Our target is a putative Se/S carrier protein-like domain-containing protein from an unclassified Veillonella, or possibly one domain of it: MNVFAVDSKKPDTATDKVPQKVLVLFSSYYFADKADKMLGQYKVPHQLMPVPPELSSACGLSIGVQEEYIEEVLRIFEVEKITPSHMYYYEKGKEPTEYVRRSC

And here is our starting design, a minibinder of 90 residues: HLFRLKQLEFSADDGRAFFVFERKDTGDSILITYDKDAPLPFDVYDSATDTLETLNSSQGLQFLLDMLAENGIPITPDIQAVIDFIRAQQ

The predicted pose of the binder on its target:
Amino acid sequence: MNVFAVDSKKPDTATDKVPQKVLVLFSSYYFADKADKMLGQYKVPHQLMPVPPELSSACGLSIGVQEEYIEEVLRIFEVEKITPSHMYYYEKGKEPTEYVRRSC
Amino acid sequence: HLFRLKQLEFSADDGRAFFVFERKDTGDSILITYDKDAPLPFDVYDSATDTLETLNSSQGLQFLLDMLAENGIPITPDIQAVIDFIRAQQ
């Protein structure tokens, strides 16, 4: 039965007001550059960006991706031999919280 | 003109910037990062050779200007803001 619209038919949107990003950090420019290129080739939306000063990193560049893409990103990294160092949920105006992949 | 400017990020508040140049025919990158608080504020990473060179402010700025000029990249207001910021730190 294709019901409507009880309120549950509304698209969610509760979390769409502010885009949720996961920042992926790297230990070297090699990995940051490779990640940017591979995600571009796989057509995954992403943004290479400076690591925020409150986060510690050996390399000053990170990859920002919307939360919905992070599992795809991590699968691509496995295939392409890209090793991230740390990952954080990042939201402007809030403290970052470390993202921990479920399978680790 | 072998390279295009793929990306520019600048935070005056953090005193940080970076440029991504991409070679049009190969996809190789030159990454130039600036951090005003580092003892040598520029890193230049060349993905074609997997080499990193850390430069002082004058050397790094000159490298950046040469990259822009050699590749015919106009100095837009966003780029000029970064240049002015770097010069003000010297």

Let's get to know the site. The target's helical residues offer two aromatic rings, Y29 and Y30, and a charged patch of D33, D36 and K37. Its strands add Q47 and a hydrophobic surface of L48, M49, P50 and L61, and its loops supply P53, E54 and K92. The binder meets this site mostly with its strands.

Each round edits the best design so far, which we'll call the incumbent. All the structures and binding effects are model predictions, so experiments might tell a different story.

We begin with E9L, which is predicted to be a strongly affinity-reducing change. The binder's E9, on its first strand, hydrogen-bonds to the target's Q47 and rests against P50. A leucine side chain cannot make that bond, and the binder adopts a different pose, with L9 against the target's Y29. The glutamate may help set the binder's orientation.

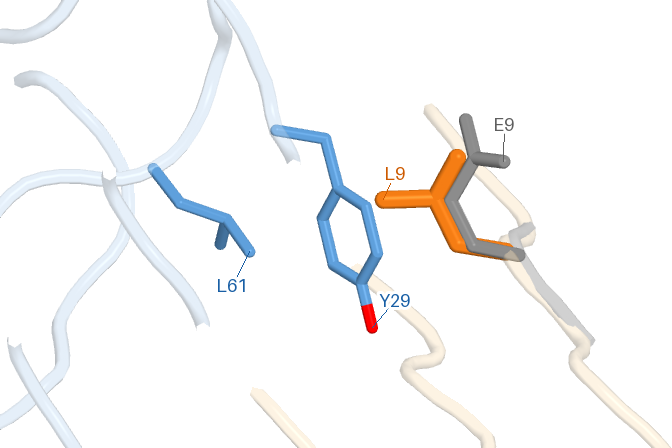
E9L near the target's Y29 and L61, with the old binder laid onto the new pose, the old side chain gray, the new one orange and target residues blue. In every panel, a dashed line is a polar contact in that particular model; a bond that most other predictions lack is treated as absent in the text.

Swap in E9V and we end up with a weaker predicted binder. Valine still touches the target's P50, but the bond to Q47 is gone. The pose shifts, and the binder's S47 loses its hydrogen bond to the target's K37. Nonpolar contact alone seems a poor substitute for what glutamate does here.

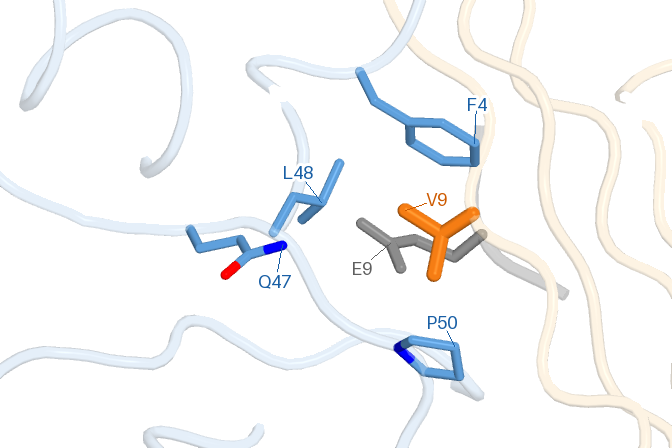
E9V beside the target's Q47, L48 and P50.

Next we assess E9S+D14I, and the modelled binder falls far short of the incumbent. The binder's E9 had met the target's Q47 and P50, and its D14 had met P53. Now the pose is different, with S9 against the target's Y29 and I14 just grazing its D33 and K37. We can't divide the blame, but every replacement of E9 has come with a displaced binder.

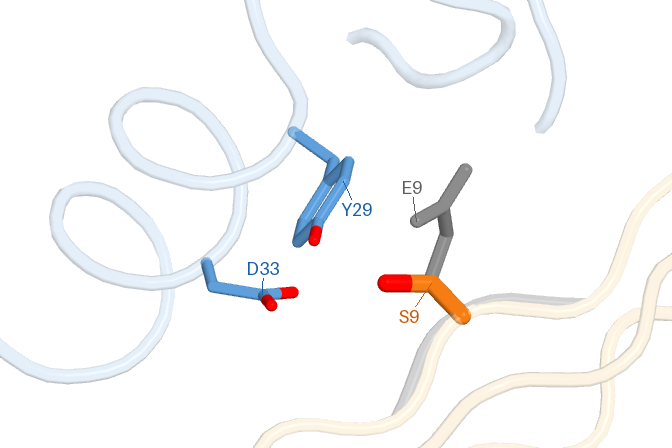
E9S with the target's Y29 and D33, the old binder overlaid on the new pose.

F18W+Y45F on this target: a probable impairment, and by the prediction a large one. The binder's F18 had covered the target's L48, M49, P50 and L61, while its Y45 lay against Y29 and Y30. The variant can't be placed reliably, so we have no new contacts to read. Tryptophan may be too bulky, or the tyrosine hydroxyl may matter; this pair doesn't separate the two.

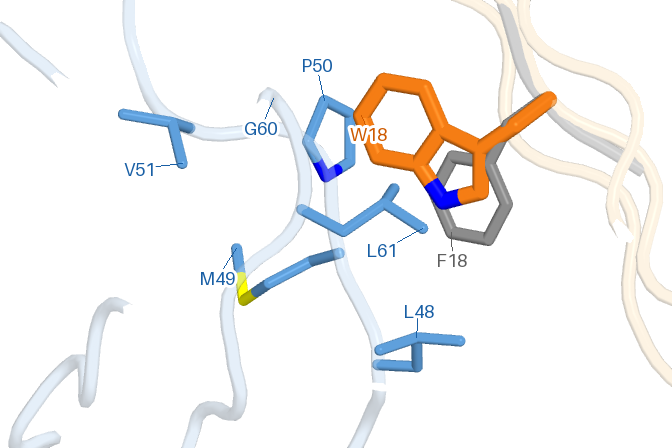
F18W laid onto the earlier pose, among the target's L48, M49, P50 and L61.

In the modelled complex, S29R is an affinity-enhancing change. The serine, on the binder's third strand, hydrogen-bonds to the target's D33 and K37. Arginine, longer and positively charged, forms salt bridges with the target's D33 and D36 and lies along K37. The binder's L31 also settles against the target's D33 and L61.

There is a price: the binder's K6, R16 and S47 lose their polar links to the target's D36, V51 backbone and K37, respectively. Matching the acidic patch apparently outweighs that, and the S29R design becomes our incumbent.

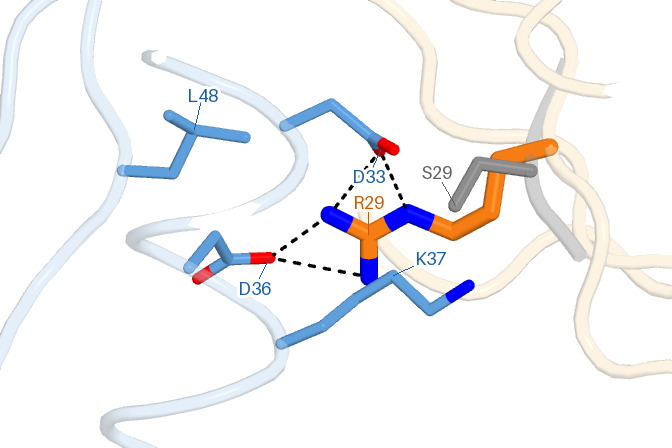
S29R with the target's D33, D36 and K37.

Put in R16W+L31K and the binder comes out far weaker in the prediction. In the incumbent, R16 leans on the target's P50 and P53, and L31 on its D33 and L61. The variant has no trustworthy pose. You might expect lysine to suit the target's D33, but it would also bring a charge up to hydrophobic L61. That is a possible cost, though the tryptophan could equally be responsible.

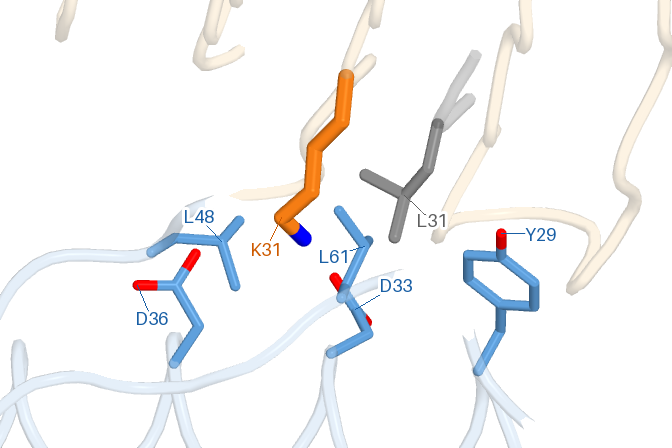
L31K near the target's D33, D36, L48 and L61.

We assess P39K, and the binder is predicted to perform like the incumbent. Neither proline nor lysine makes lasting contact with the target from this binder loop, which probably explains the indifference. We keep the proline.

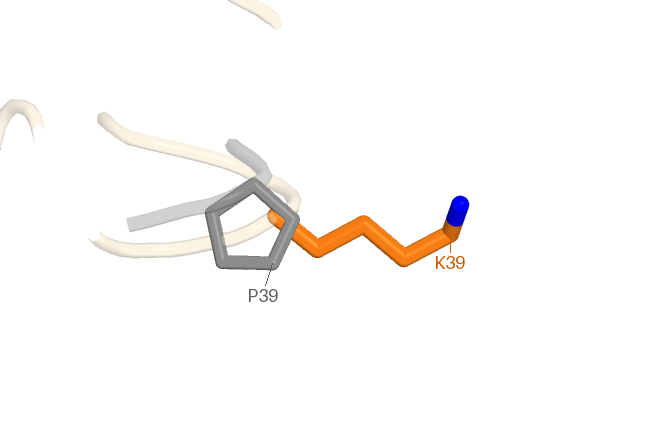
P39K, with no target residue close enough to draw.

For R29N+Y45I, the computed verdict is a probable severe impairment. The binder's R29 had paired with the target's D33 and D36, and its Y45 had met Y29 and Y30. Asparagine is short and neutral, and isoleucine has no ring, so plausibly both footholds suffer. With the variant's placement uncertain, that remains an inference.

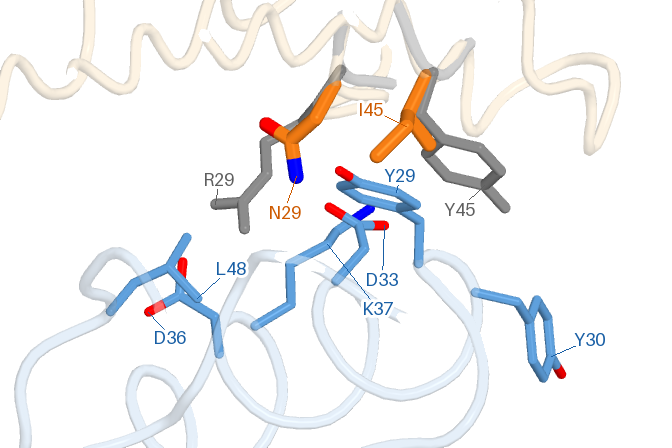
R29N+Y45I laid onto the earlier pose, with the target's Y29, Y30, D33 and D36.

T33M+Y45V is predicted to reduce affinity. The binder's T33 hydrogen-bonds to the target's Y29 and nestles against Y29 and L61; methionine reaches P50 and L61 instead. At binder position 45, valine keeps the target's Y29 but lets go of Y30. The pose shifts, and the binder's D43 also loses its hydrogen bond to the target's Y29. New bonds from the binder's R16 and D50 to the target's backbone apparently don't make up the difference.

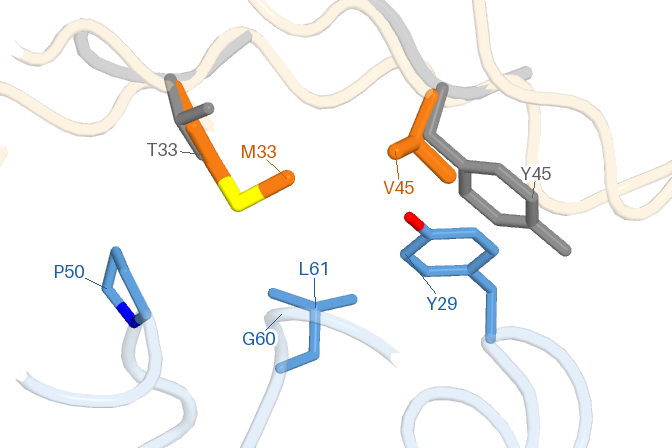
T33M+Y45V with the target's Y29, P50 and L61, the old binder overlaid on the new pose.

Swap in D14Q+L31K and we expect a much weaker binder. The incumbent's D14 touches the target's P53 and forms a salt bridge with its K92, which neutral glutamine cannot do. The leucine against the target's D33 and L61 goes too, and no dependable pose emerges. Both variants containing L31K have now fared badly, which casts suspicion on it without isolating it.

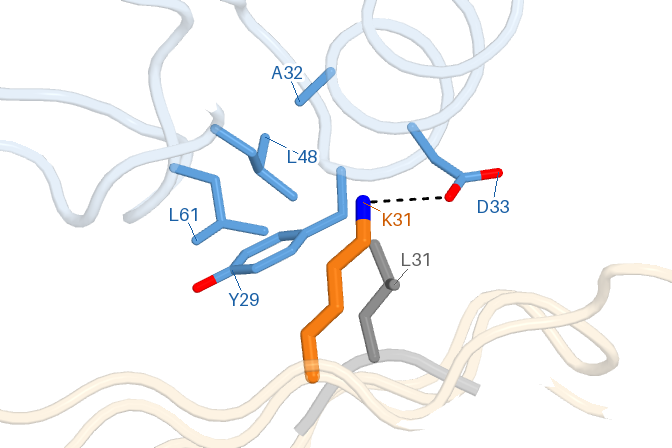
L31K among the target's Y29, D33, L48 and L61.

When we assess S58E, predicted binding is about level with the incumbent's. This position is on the binder's first helix, where neither serine nor glutamate steadily engages the target. The incumbent stays as it is.

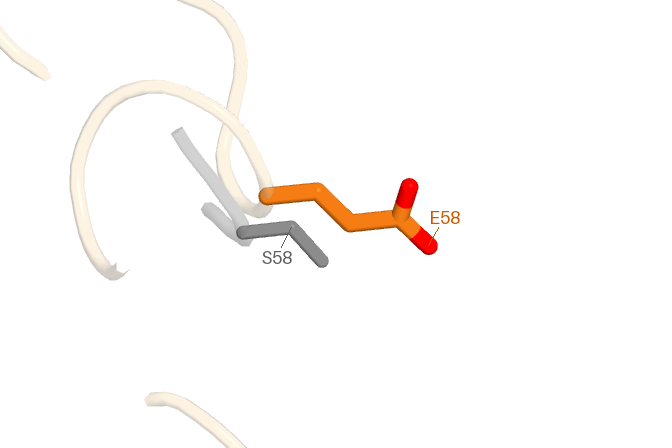
S58E, with no target residue within drawing distance.

D14R on the target: a probable impairment, says the prediction. Arginine keeps the contact with the target's P53, and even gains a salt bridge to its E54 and a hydrogen bond to its Y90. But where aspartate paired with the target's K92, we now have positive beside positive, and the binder's L31 slips off the target's L61. Those costs may outweigh the new bonds, so look at all of a charge's neighbours.

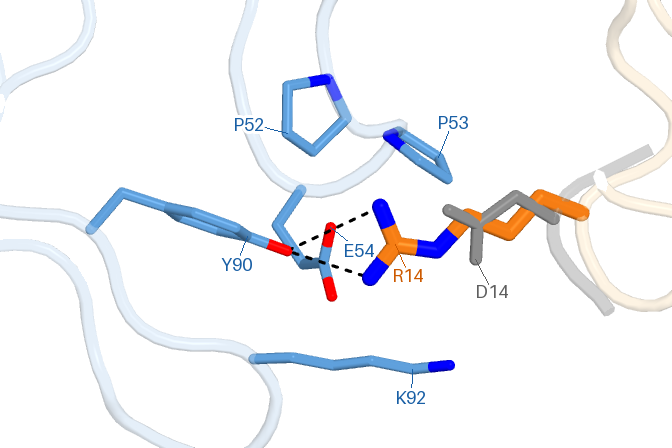
D14R with the target's P53, E54, Y90 and K92.

In the computed complex, D14S is an affinity-reducing change. The contacts with the target's P53 and K92 disappear, and in a different pose the serine only brushes its D33. Serine brings no repulsion, so the simplest reading of both single edits here is that the aspartate itself is useful.

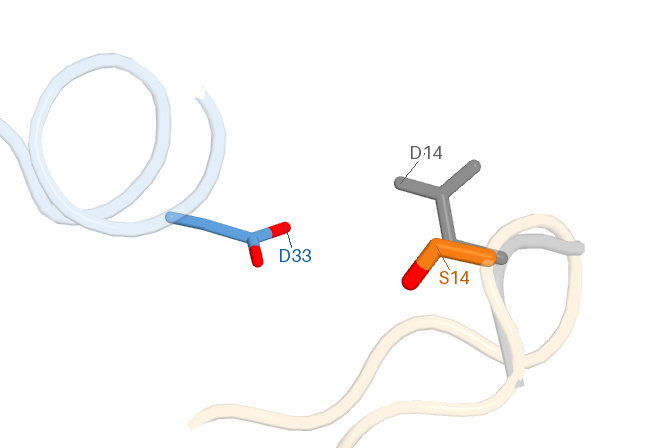
D14S and the target's D33, with the old binder laid onto the new pose.

Bring in G27E and the design is predicted to bind much like the incumbent. This binder position hydrogen-bonds to the target's K37 through its backbone, so the bond survives the new side chain. Glutamate adds a hydrogen bond to the target's Q41, while the binder's L31 loses touch with the target's L61. Perhaps these cancel, or perhaps neither matters much. Glycine stays.

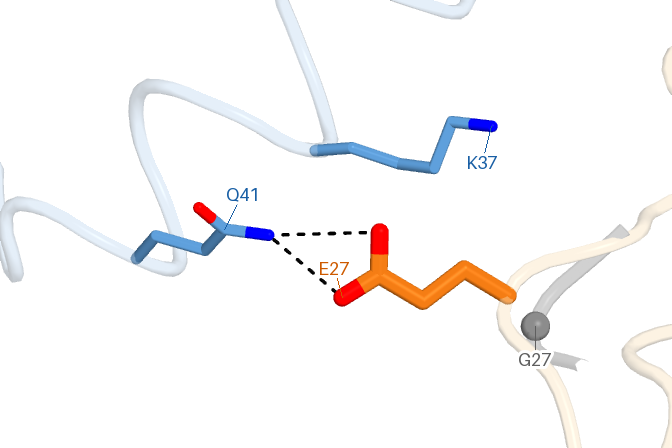
G27E beside the target's K37 and Q41.

Now we assess Y45V alone, and the modelled binder badly underperforms the incumbent. Tyrosine spans the target's Y29 and Y30, whereas valine reaches only Y29. The binder's T33 picks up the target's P50 but loses its hydrogen bond to Y29, and the binder's D14 and L31 come away from the target's P53 and D33. The large ring seems to support the surrounding interface. The drop was milder alongside T33M, possibly because that variant settled into a shifted pose.

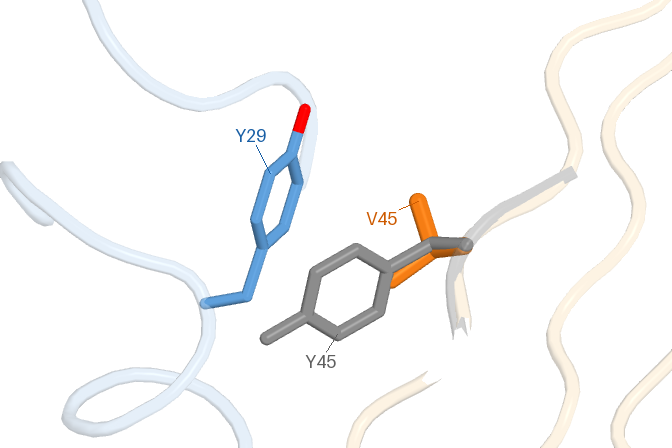
Y45V and the target's Y29, with the old binder overlaid on the new pose.

F18L+S58E on the target: a probable improvement, and a large one in the prediction. On the binder's second strand, leucine keeps the target's L48, P50 and L61 and gives up M49, while the binder's E58 still has no steady partner. Elsewhere, the binder's E9 and Y45 gain packing against the target's Q47 and D33, though its L31 leaves the target's L61 and its D14 comes near the target's like-charged E54.

Since S58E alone made little difference on this same incumbent, F18L probably deserves the credit. A smaller side chain may let the surfaces fit together better, which would also agree with the poor showing of the variant carrying tryptophan here. Both edits go into the new incumbent.

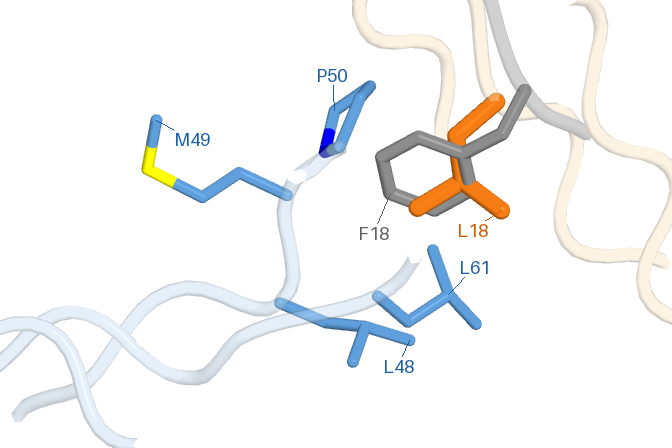
F18L among the target's L48, M49, P50 and L61.

L52N is predicted to be an affinity-neutral change. On the binder's fifth strand, asparagine lies against the target's Y29 just as leucine does. The binder's T33 loses its hold on the target's Y29, and its Y45 loses Y30; the contacts don't explain why that costs so little. We keep the leucine.

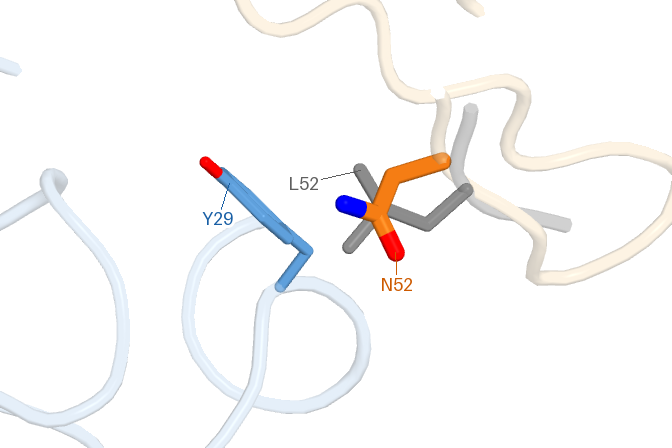
L52N next to the target's Y29.

So our best design is S29R+F18L+S58E, predicted to bind far better than the start, with a confidently modelled interface: HLFRLKQLEFSADDGRALFVFERKDTGDRILITYDKDAPLPFDVYDSATDTLETLNSEQGLQFLLDMLAENGIPITPDIQAVIDFIRAQQ

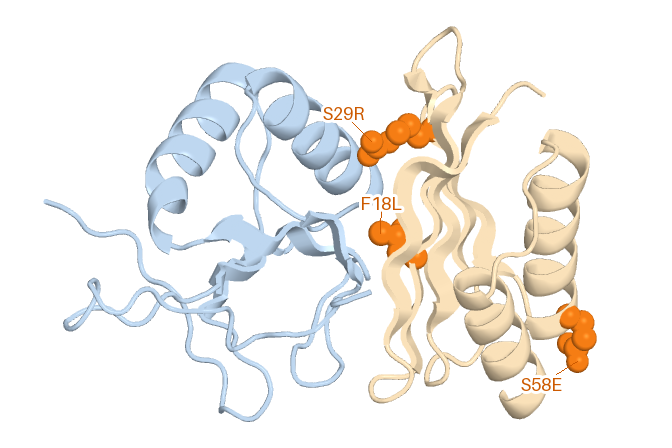
The whole final complex, with the target pale blue, the binder pale orange and the side chains that differ from the start as orange spheres.

What does this target want from a binder? The predictions favor a long, positive side chain at binder position 29, where arginine pairs with the target's D33 and D36. They favor a medium-sized hydrophobic residue at 18, with leucine over the target's L48, P50 and L61, and tyrosine at 45 against the target's Y29 and Y30. They also favor keeping the binder's acidic E9 and D14, facing the target's Q47 and K92 respectively.

Around these, the binder's T33 and D43 hydrogen-bond to the target's Y29, its L31 rests on D33 and its R16 on P50 and P53, although no single edit tests their worth. Binder positions 27, 39, 52 and 58 tolerate the substitutions we've seen.

The predictions argue against leucine or valine at binder position 9, arginine or serine at 14, and a small branched residue at 45. Less certainly, because the evidence comes from paired edits, they also argue against lysine at 31 and extra bulk at 18.